Nanobody design against a Coemansia cytochrome c oxidase assembly factor 6 homolog

Target, cytochrome c oxidase assembly factor 6 homolog: MSEKTPIPSREERQQCHLARDAYLACLDKSGIDDPSKAGAACDGLRQKVFGTCPESWATYFLQLRAMQKKKERDMEQTAKRLGH

Starting nanobody, numbered sequentially along the chain: QVQLVESGGGSVQAGGSLRLSCAASGNTYLLTVMGWFRQGPGKEREGVASINTFSGSTYYTDSVKGRFTISQDNAKNTIYLQMNSLKPEDTAMYFCAGAEGPYIDPSDDEPWDYWGRGTQVTVSS

The predicted pose of the binder on its target:
């Protein structure tokens, strides 16, 4: 039997995306690049993501954000070295 | 919150070429797959070509293999569709689409939540 996880319905994906975007916006406003280091900030929104999205989807989105934030930091540090 | 904008459509004679572009804006790092769909007059919308933005893996529907090439420029958050050897049957509104999520195969047809407004391609005989 296939072990692939079913894709959530369109309605479930829409709710998942709304919860995700609210949480990511909270992290951005709080200056948090790595959610594992966030402390209590945005905890309610995080709980909403993991309650609304499949766990694999929630984890995936957070991993993508962490990678993007690292890329942005690396580019900023390179620019600082080149410009003083 | 992703927006997709197509460009490059137009009219050409059979045998001609066109290149379509789709620019993504917003939280584009969340897009796992981008692709092209088309809808001809009186027909259902069908998948044409798609690409996994991380791996570069591609998919093409059989009727366009060898004639169409999908590609991406990650620095511009843009995908392209190079359409060669165009036929009148390729006449359609072409839509850019995007999908998010883990484990999405470019050939899947369900998870496409983001759509552009479309660009018209007309191929005259």
């Amino acid at each position: 039997m296939s072990e692939k996880t079913p894709i959530p319905s369109r309605e479930e994906r829409q709710q998942c995306h709304l919860a995700r975007d609210a949480y990511l916006a909270c992290l951005d406003k709080s200056g948090i690049d790595d959610p594992s280091k966030a402390g209590a900030a945005c905890d309610g929104l995080r709980q909403k993501v993991f309650g609304t999205c499949p766990e694999s989807w929630a984890t995936y989105f957070l991993q993508l954000r962490a990678m993007q934030k690292k890329k942005e930091r690396d580019m900023e540090q390179t620019a600082k070295r080149l410009g003083h | 919150q992703v927006q997709l904008v197509e460009s490059g459509g137009g009219s050409v004679q059979a045998g001609g070429s066109l290149r379509l572009s789709c620019a993504a804006s917003g939280n584009t790092y969340l897009l796992t797959v981008m692709g092209w769909f088309r809808q001809g007059p009186g027909k259902e919308r069908e998948g044409v070509a798609s690409i996994n933005t991380f791996s570069g893996s591609t998919y093409y529907t059989d009727s366009v293999k060898g004639r169409f090439t999908i590609s991406q420029d990650n620095a511009k958050n843009t995908i392209y569709l190079q359409m060669n050897s165009l036929k009148p049957e390729d006449t359609a509104m072409y839509f850019c689409a995007g999908a998010e999520g883990p484990y999405i195969d470019p050939s899947d047809d369900e998870p496409w939540d983001y759509w552009g407004r479309g660009t018209q391609v007309t191929v005259s005989s």

All structures and binding outcomes here were computed rather than measured.

1. The binder replacements T32->D and E110->F together made predicted binding much weaker. T32 in CDR1 had hydrogen-bonded to target Y60, and E110 in CDR3 had made a backbone hydrogen bond with target R13. The variant could not be placed reliably on the target, and the effects of the replacements could not be separated. The starting design remained the baseline.

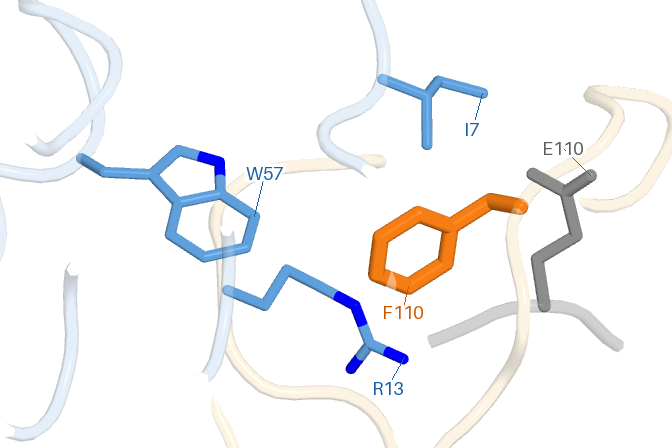
E110->F near target I7, R13 and W57, with the old side chain gray, the new one orange and target residues blue. Only one of the repeated predictions is pictured each time, with dashes for its possible hydrogen bonds; the discussion ignores those that don't recur across predictions.

2. With T32->L alone, predicted binding was far weaker. Leucine is bulkier than threonine and lacks a hydroxyl, so its side chain could not hydrogen-bond to target Y60. No dependable complex emerged, and T32 stayed.

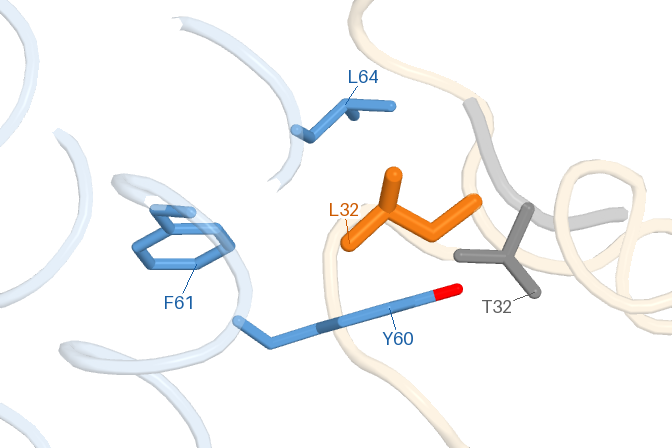
T32->L beside target Y60, F61 and L64.

3. T32->D by itself also weakened predicted binding sharply, with no clear binding mode. Aspartate can accept hydrogen bonds, but it brought a charge next to target Y60, F61 and L64. Taken with the leucine result, this suggested that the site preferred a small, neutral, polar residue.

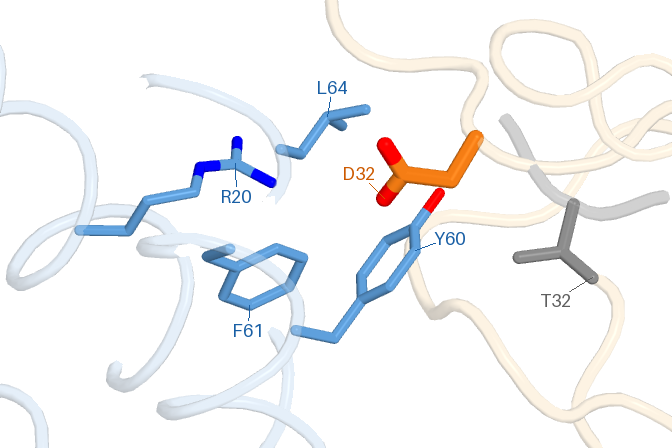
T32->D near target R20, Y60, F61 and L64.

4. P102->S in CDR3 gave much weaker predicted binding. The proline had rested against target W57 and Y60, whereas the serine variant had no reliable placement. Serine probably gave up both the nonpolar ring contact and proline's restraint on the loop. P102 was retained.

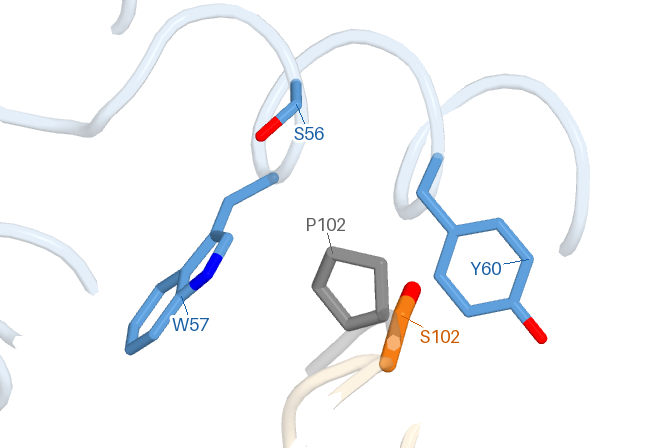
P102->S beside target S56, W57 and Y60.

5. Combining Y29->S with P102->W left predicted binding far weaker. Y29 in CDR1 had lain along target L64, R65 and Q68, and serine removed its aromatic surface. Tryptophan put a much larger ring where proline had met target W57 and Y60. Either could have explained the lack of a credible complex, and neither was kept.

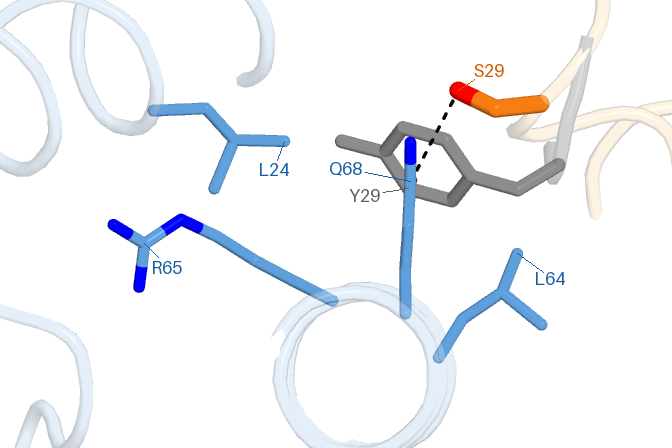
Y29->S near target L24, L64, R65 and Q68.

6. After Y29->H, predicted binding was again much weaker, and the binder's position was uncertain. Histidine is aromatic but smaller and more polar than tyrosine, so it may have covered target L64 and the aliphatic parts of R65 and Q68 less well. Y29 stayed.

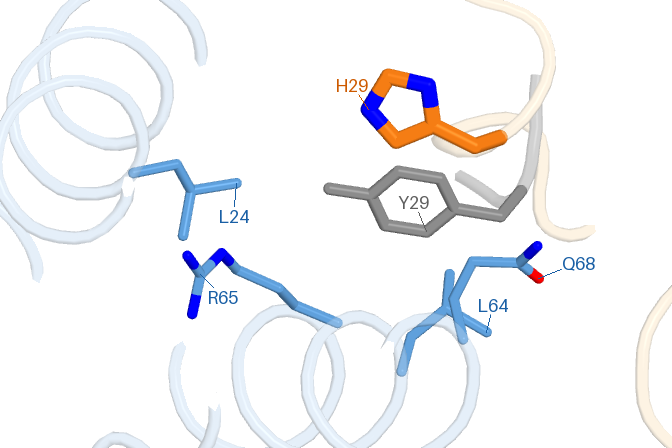
Y29->H near target L24, L64, R65 and Q68.

7. G101->R with P102->V weakened predicted binding greatly. G101 had only grazed target W57, Y60 and F61, next to the proline's firmer contact. A long, charged side chain may have crowded this aromatic patch, but the proline was lost too, and no trustworthy complex was available to tell these causes apart. The baseline stood.

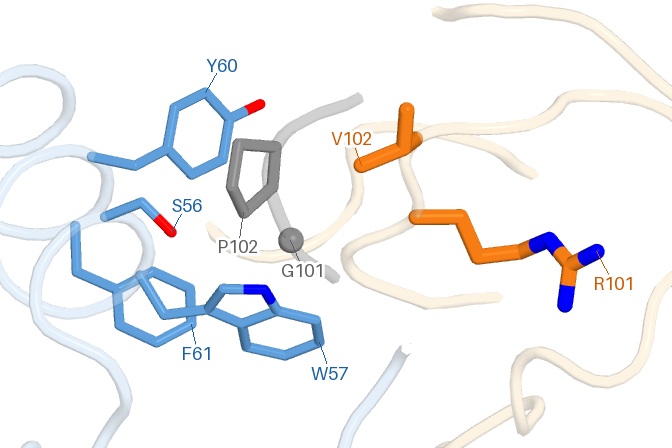
G101->R and P102->V laid onto the earlier design's pose, near target S56, W57, Y60 and F61.

8. P102->G and P111->L produced far weaker predicted binding, without a reliable placement. These CDR3 prolines had contacted different parts of the target, P102 at W57 and Y60, and P111 at I7 in a loop near the N-terminus. Removing both may have loosened CDR3, and the pair was dropped.

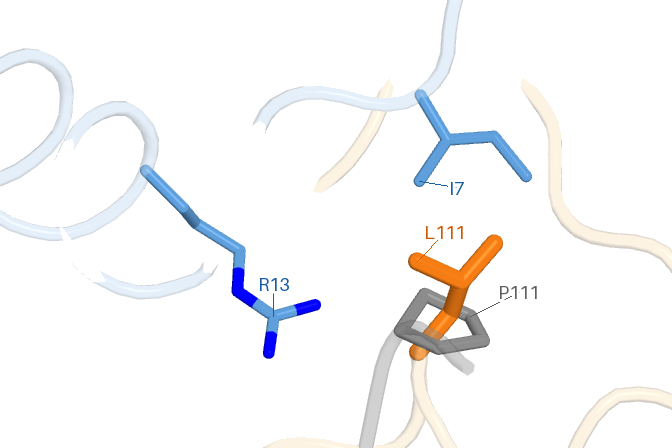
P111->L beside target I7 and R13.

9. P111->S made predicted binding stronger. Serine only brushed target I7 and R13, giving up proline's closer fit to I7, but other binder residues gained contacts. D109 made a backbone hydrogen bond with target R10, E110 formed a salt bridge with that arginine, and E100 settled against target H17. Releasing the proline's constraint plausibly let the acidic loop reach R10. This variant became the baseline.

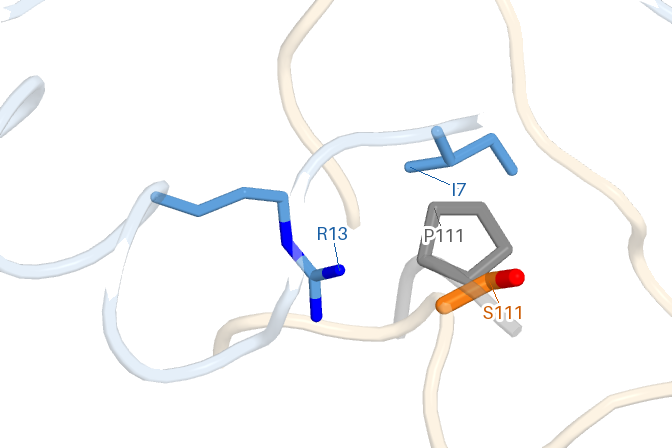
P111->S beside target I7 and R13.

10. With S111->L, predicted binding became much weaker. Leucine sat more closely against target I7 than serine had, and binder Y103 also gained contact with I7, so the contacts did not explain the loss. More hydrophobic contact was evidently no guarantee of a better design. S111 stayed.

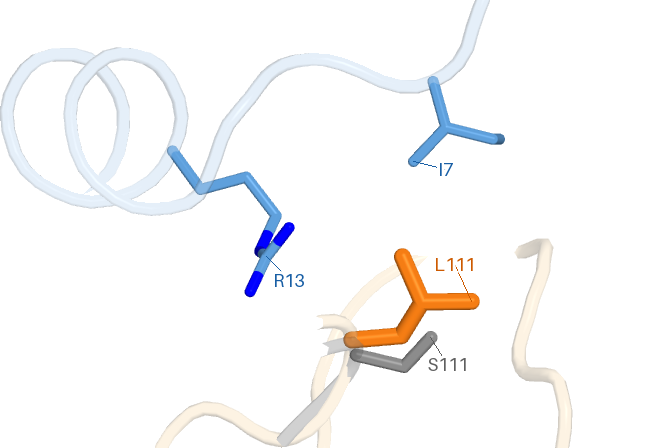
S111->L beside target I7 and R13.

11. Y103->D together with S111->D strengthened predicted binding. Y103 had lightly touched target I7 and W57, while D103 kept only the faint I7 contact. D111 lay more firmly against I7 than serine had, and binder T32 drew closer to target Y60. Extra negative charge may have suited the target's nearby K4, R10 and R13, though neither replacement could be credited alone. Both entered the baseline.

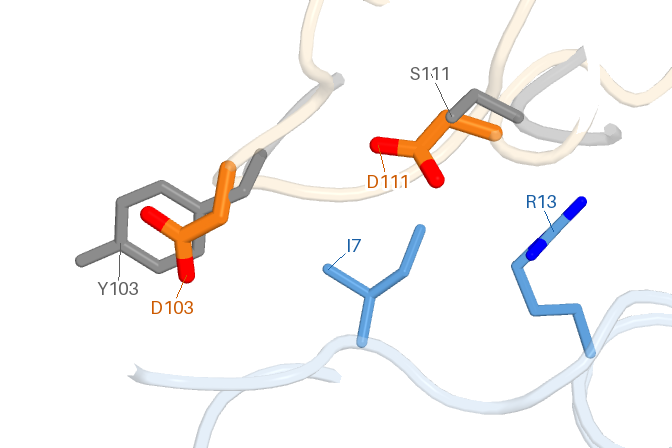
Y103->D and S111->D with target I7 and R13.

12. D111->S with W112->Y left predicted binding about the same. Position 111 returned to glancing contact with target I7 and R13, and binder T32 lost its close fit to target Y60. At position 112, tyrosine skimmed target R10 and R13 much as tryptophan had. Aspartate at 111 therefore seemed dispensable in this combination, but the baseline kept D111 and W112.

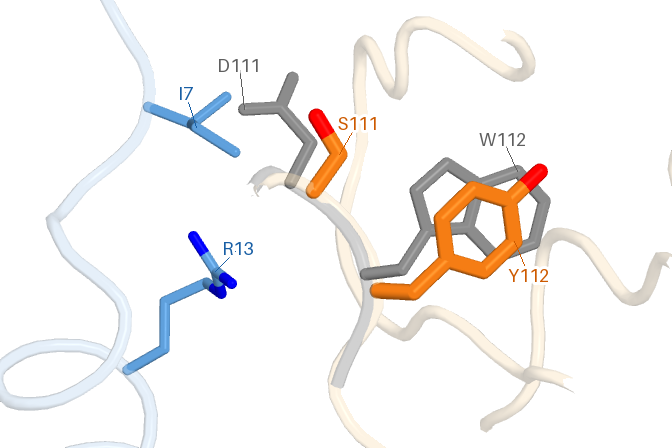
D111->S and W112->Y with target I7 and R13.

13. T32->Q with G101->Y gave far weaker predicted binding. Q32 kept the hydrogen bond to target Y60 but lost threonine's close fit against it. Y101 reached target I7, P8, R13 and W57, and binder E100 also met W57. Meanwhile, binder L30, E100 and P102 lost their contacts with target L64, F61 and W57, respectively. The larger side chains may have displaced a better arrangement, and neither was kept.

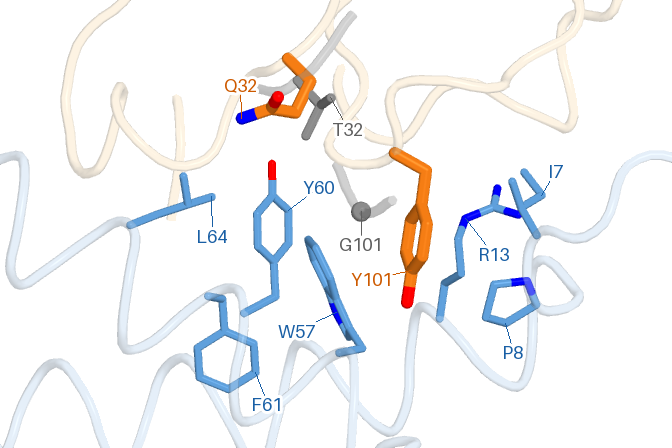
T32->Q and G101->Y among target I7, P8, R13, W57, Y60, F61 and L64.

14. Predicted binding was much weaker after E100->M and I104->L, and no convincing complex emerged. E100 in CDR3 had hydrogen-bonded to target H17, formed a salt bridge with R20 and leaned on F61, whereas I104 had merely grazed target I7. Methionine's lack of a carboxylate was the likelier cause, although it was not tested alone. The baseline was unchanged.

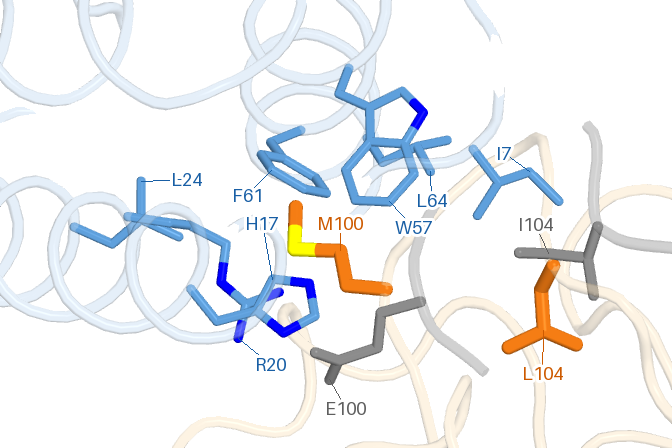
E100->M and I104->L near target I7, H17, R20, L24, W57, F61 and L64.

15. I104->V with D111->S made little difference to predicted binding. Valine stayed at the fringe of target I7, and serine preserved aspartate's contact with that residue. Binder D103 gained a hydrogen bond to target W57 without any clear benefit. Both positions appeared to tolerate smaller side chains, and the baseline stood.

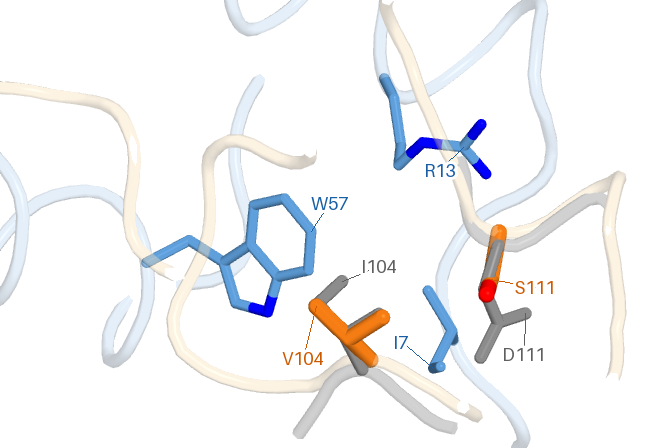
D111->S and I104->V with target I7, R13 and W57.

16. W112->Y paired with Y114->E yielded stronger predicted binding. Y112 made a backbone hydrogen bond with target R10, which tryptophan had only skimmed. Y114 had brushed target H17 and R20, while E114 had no persistent target contact. Binder Q1 gained a backbone hydrogen bond with target D21, although binder L30 and E100 lost contact with target L64 and F61, respectively. W112->Y had brought no gain alongside D111->S, so E114 or the combination may have mattered, perhaps by shifting the loop or adding negative charge. Both joined the baseline.

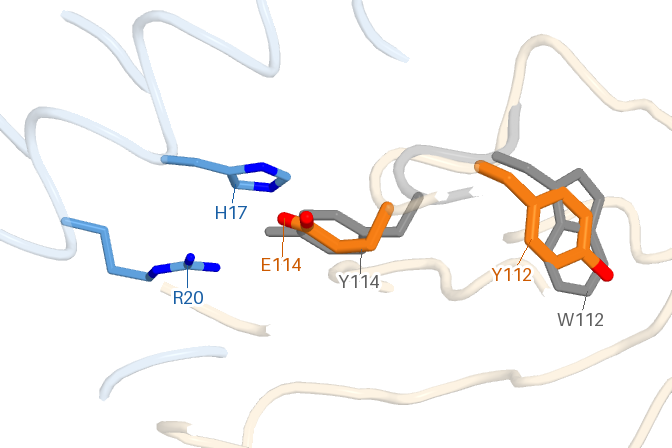
W112->Y and Y114->E with target H17 and R20.

17. F54->Y in CDR2 left predicted binding essentially unchanged. Tyrosine kept phenylalanine's contact with target L64 and also reached M67. The shared aromatic ring apparently supplied what this site needed, and F54 was retained.

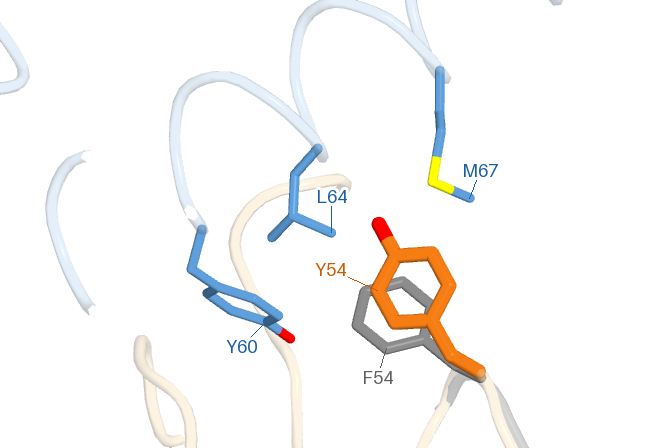
F54->Y beside target Y60, L64 and M67.

The best design came from trial 16 and carried Y103->D, P111->D, W112->Y and Y114->E. Its predicted binding was far stronger than that of the start, and its interface was modelled with confidence.

Final nanobody: QVQLVESGGGSVQAGGSLRLSCAASGNTYLLTVMGWFRQGPGKEREGVASINTFSGSTYYTDSVKGRFTISQDNAKNTIYLQMNSLKPEDTAMYFCAGAEGPDIDPSDDEDYDEWGRGTQVTVSS

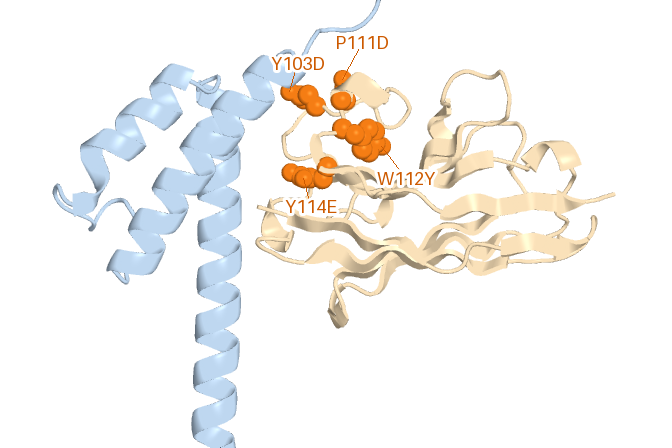
The final complex, with the target pale blue, the binder pale orange and side chains that differ from the start as orange spheres.

Against the target's aromatic and hydrophobic helical surface, the predictions favored keeping the original side chains. These were tyrosine at binder position 29 against target L64, R65 and Q68, a small hydroxyl-bearing threonine at 32 against Y60, and proline at 102 against W57 and Y60. Phenylalanine or tyrosine served at 54 against target L64. Binder L30, never varied, lay against target R20 and L24.

Against the target's basic residues, the predictions favored an acidic CDR3. In the final model, binder E100 paired with target R20, D108 and D111 with K4, E110 with R10, and D113 with R13. Backbone hydrogen bonds also linked this loop to target R10, R13 and H17. Position 111 did best with a small polar residue, either serine or aspartate, while D103, Y112 and E114 were supported only in combination.

The predictions argued against leucine at binder position 111, leucine or aspartate at 32, histidine at 29 and giving up P102. Less certainly, since these changes came in pairs, they also argued against bulk at 101 and losing the carboxylate at 100.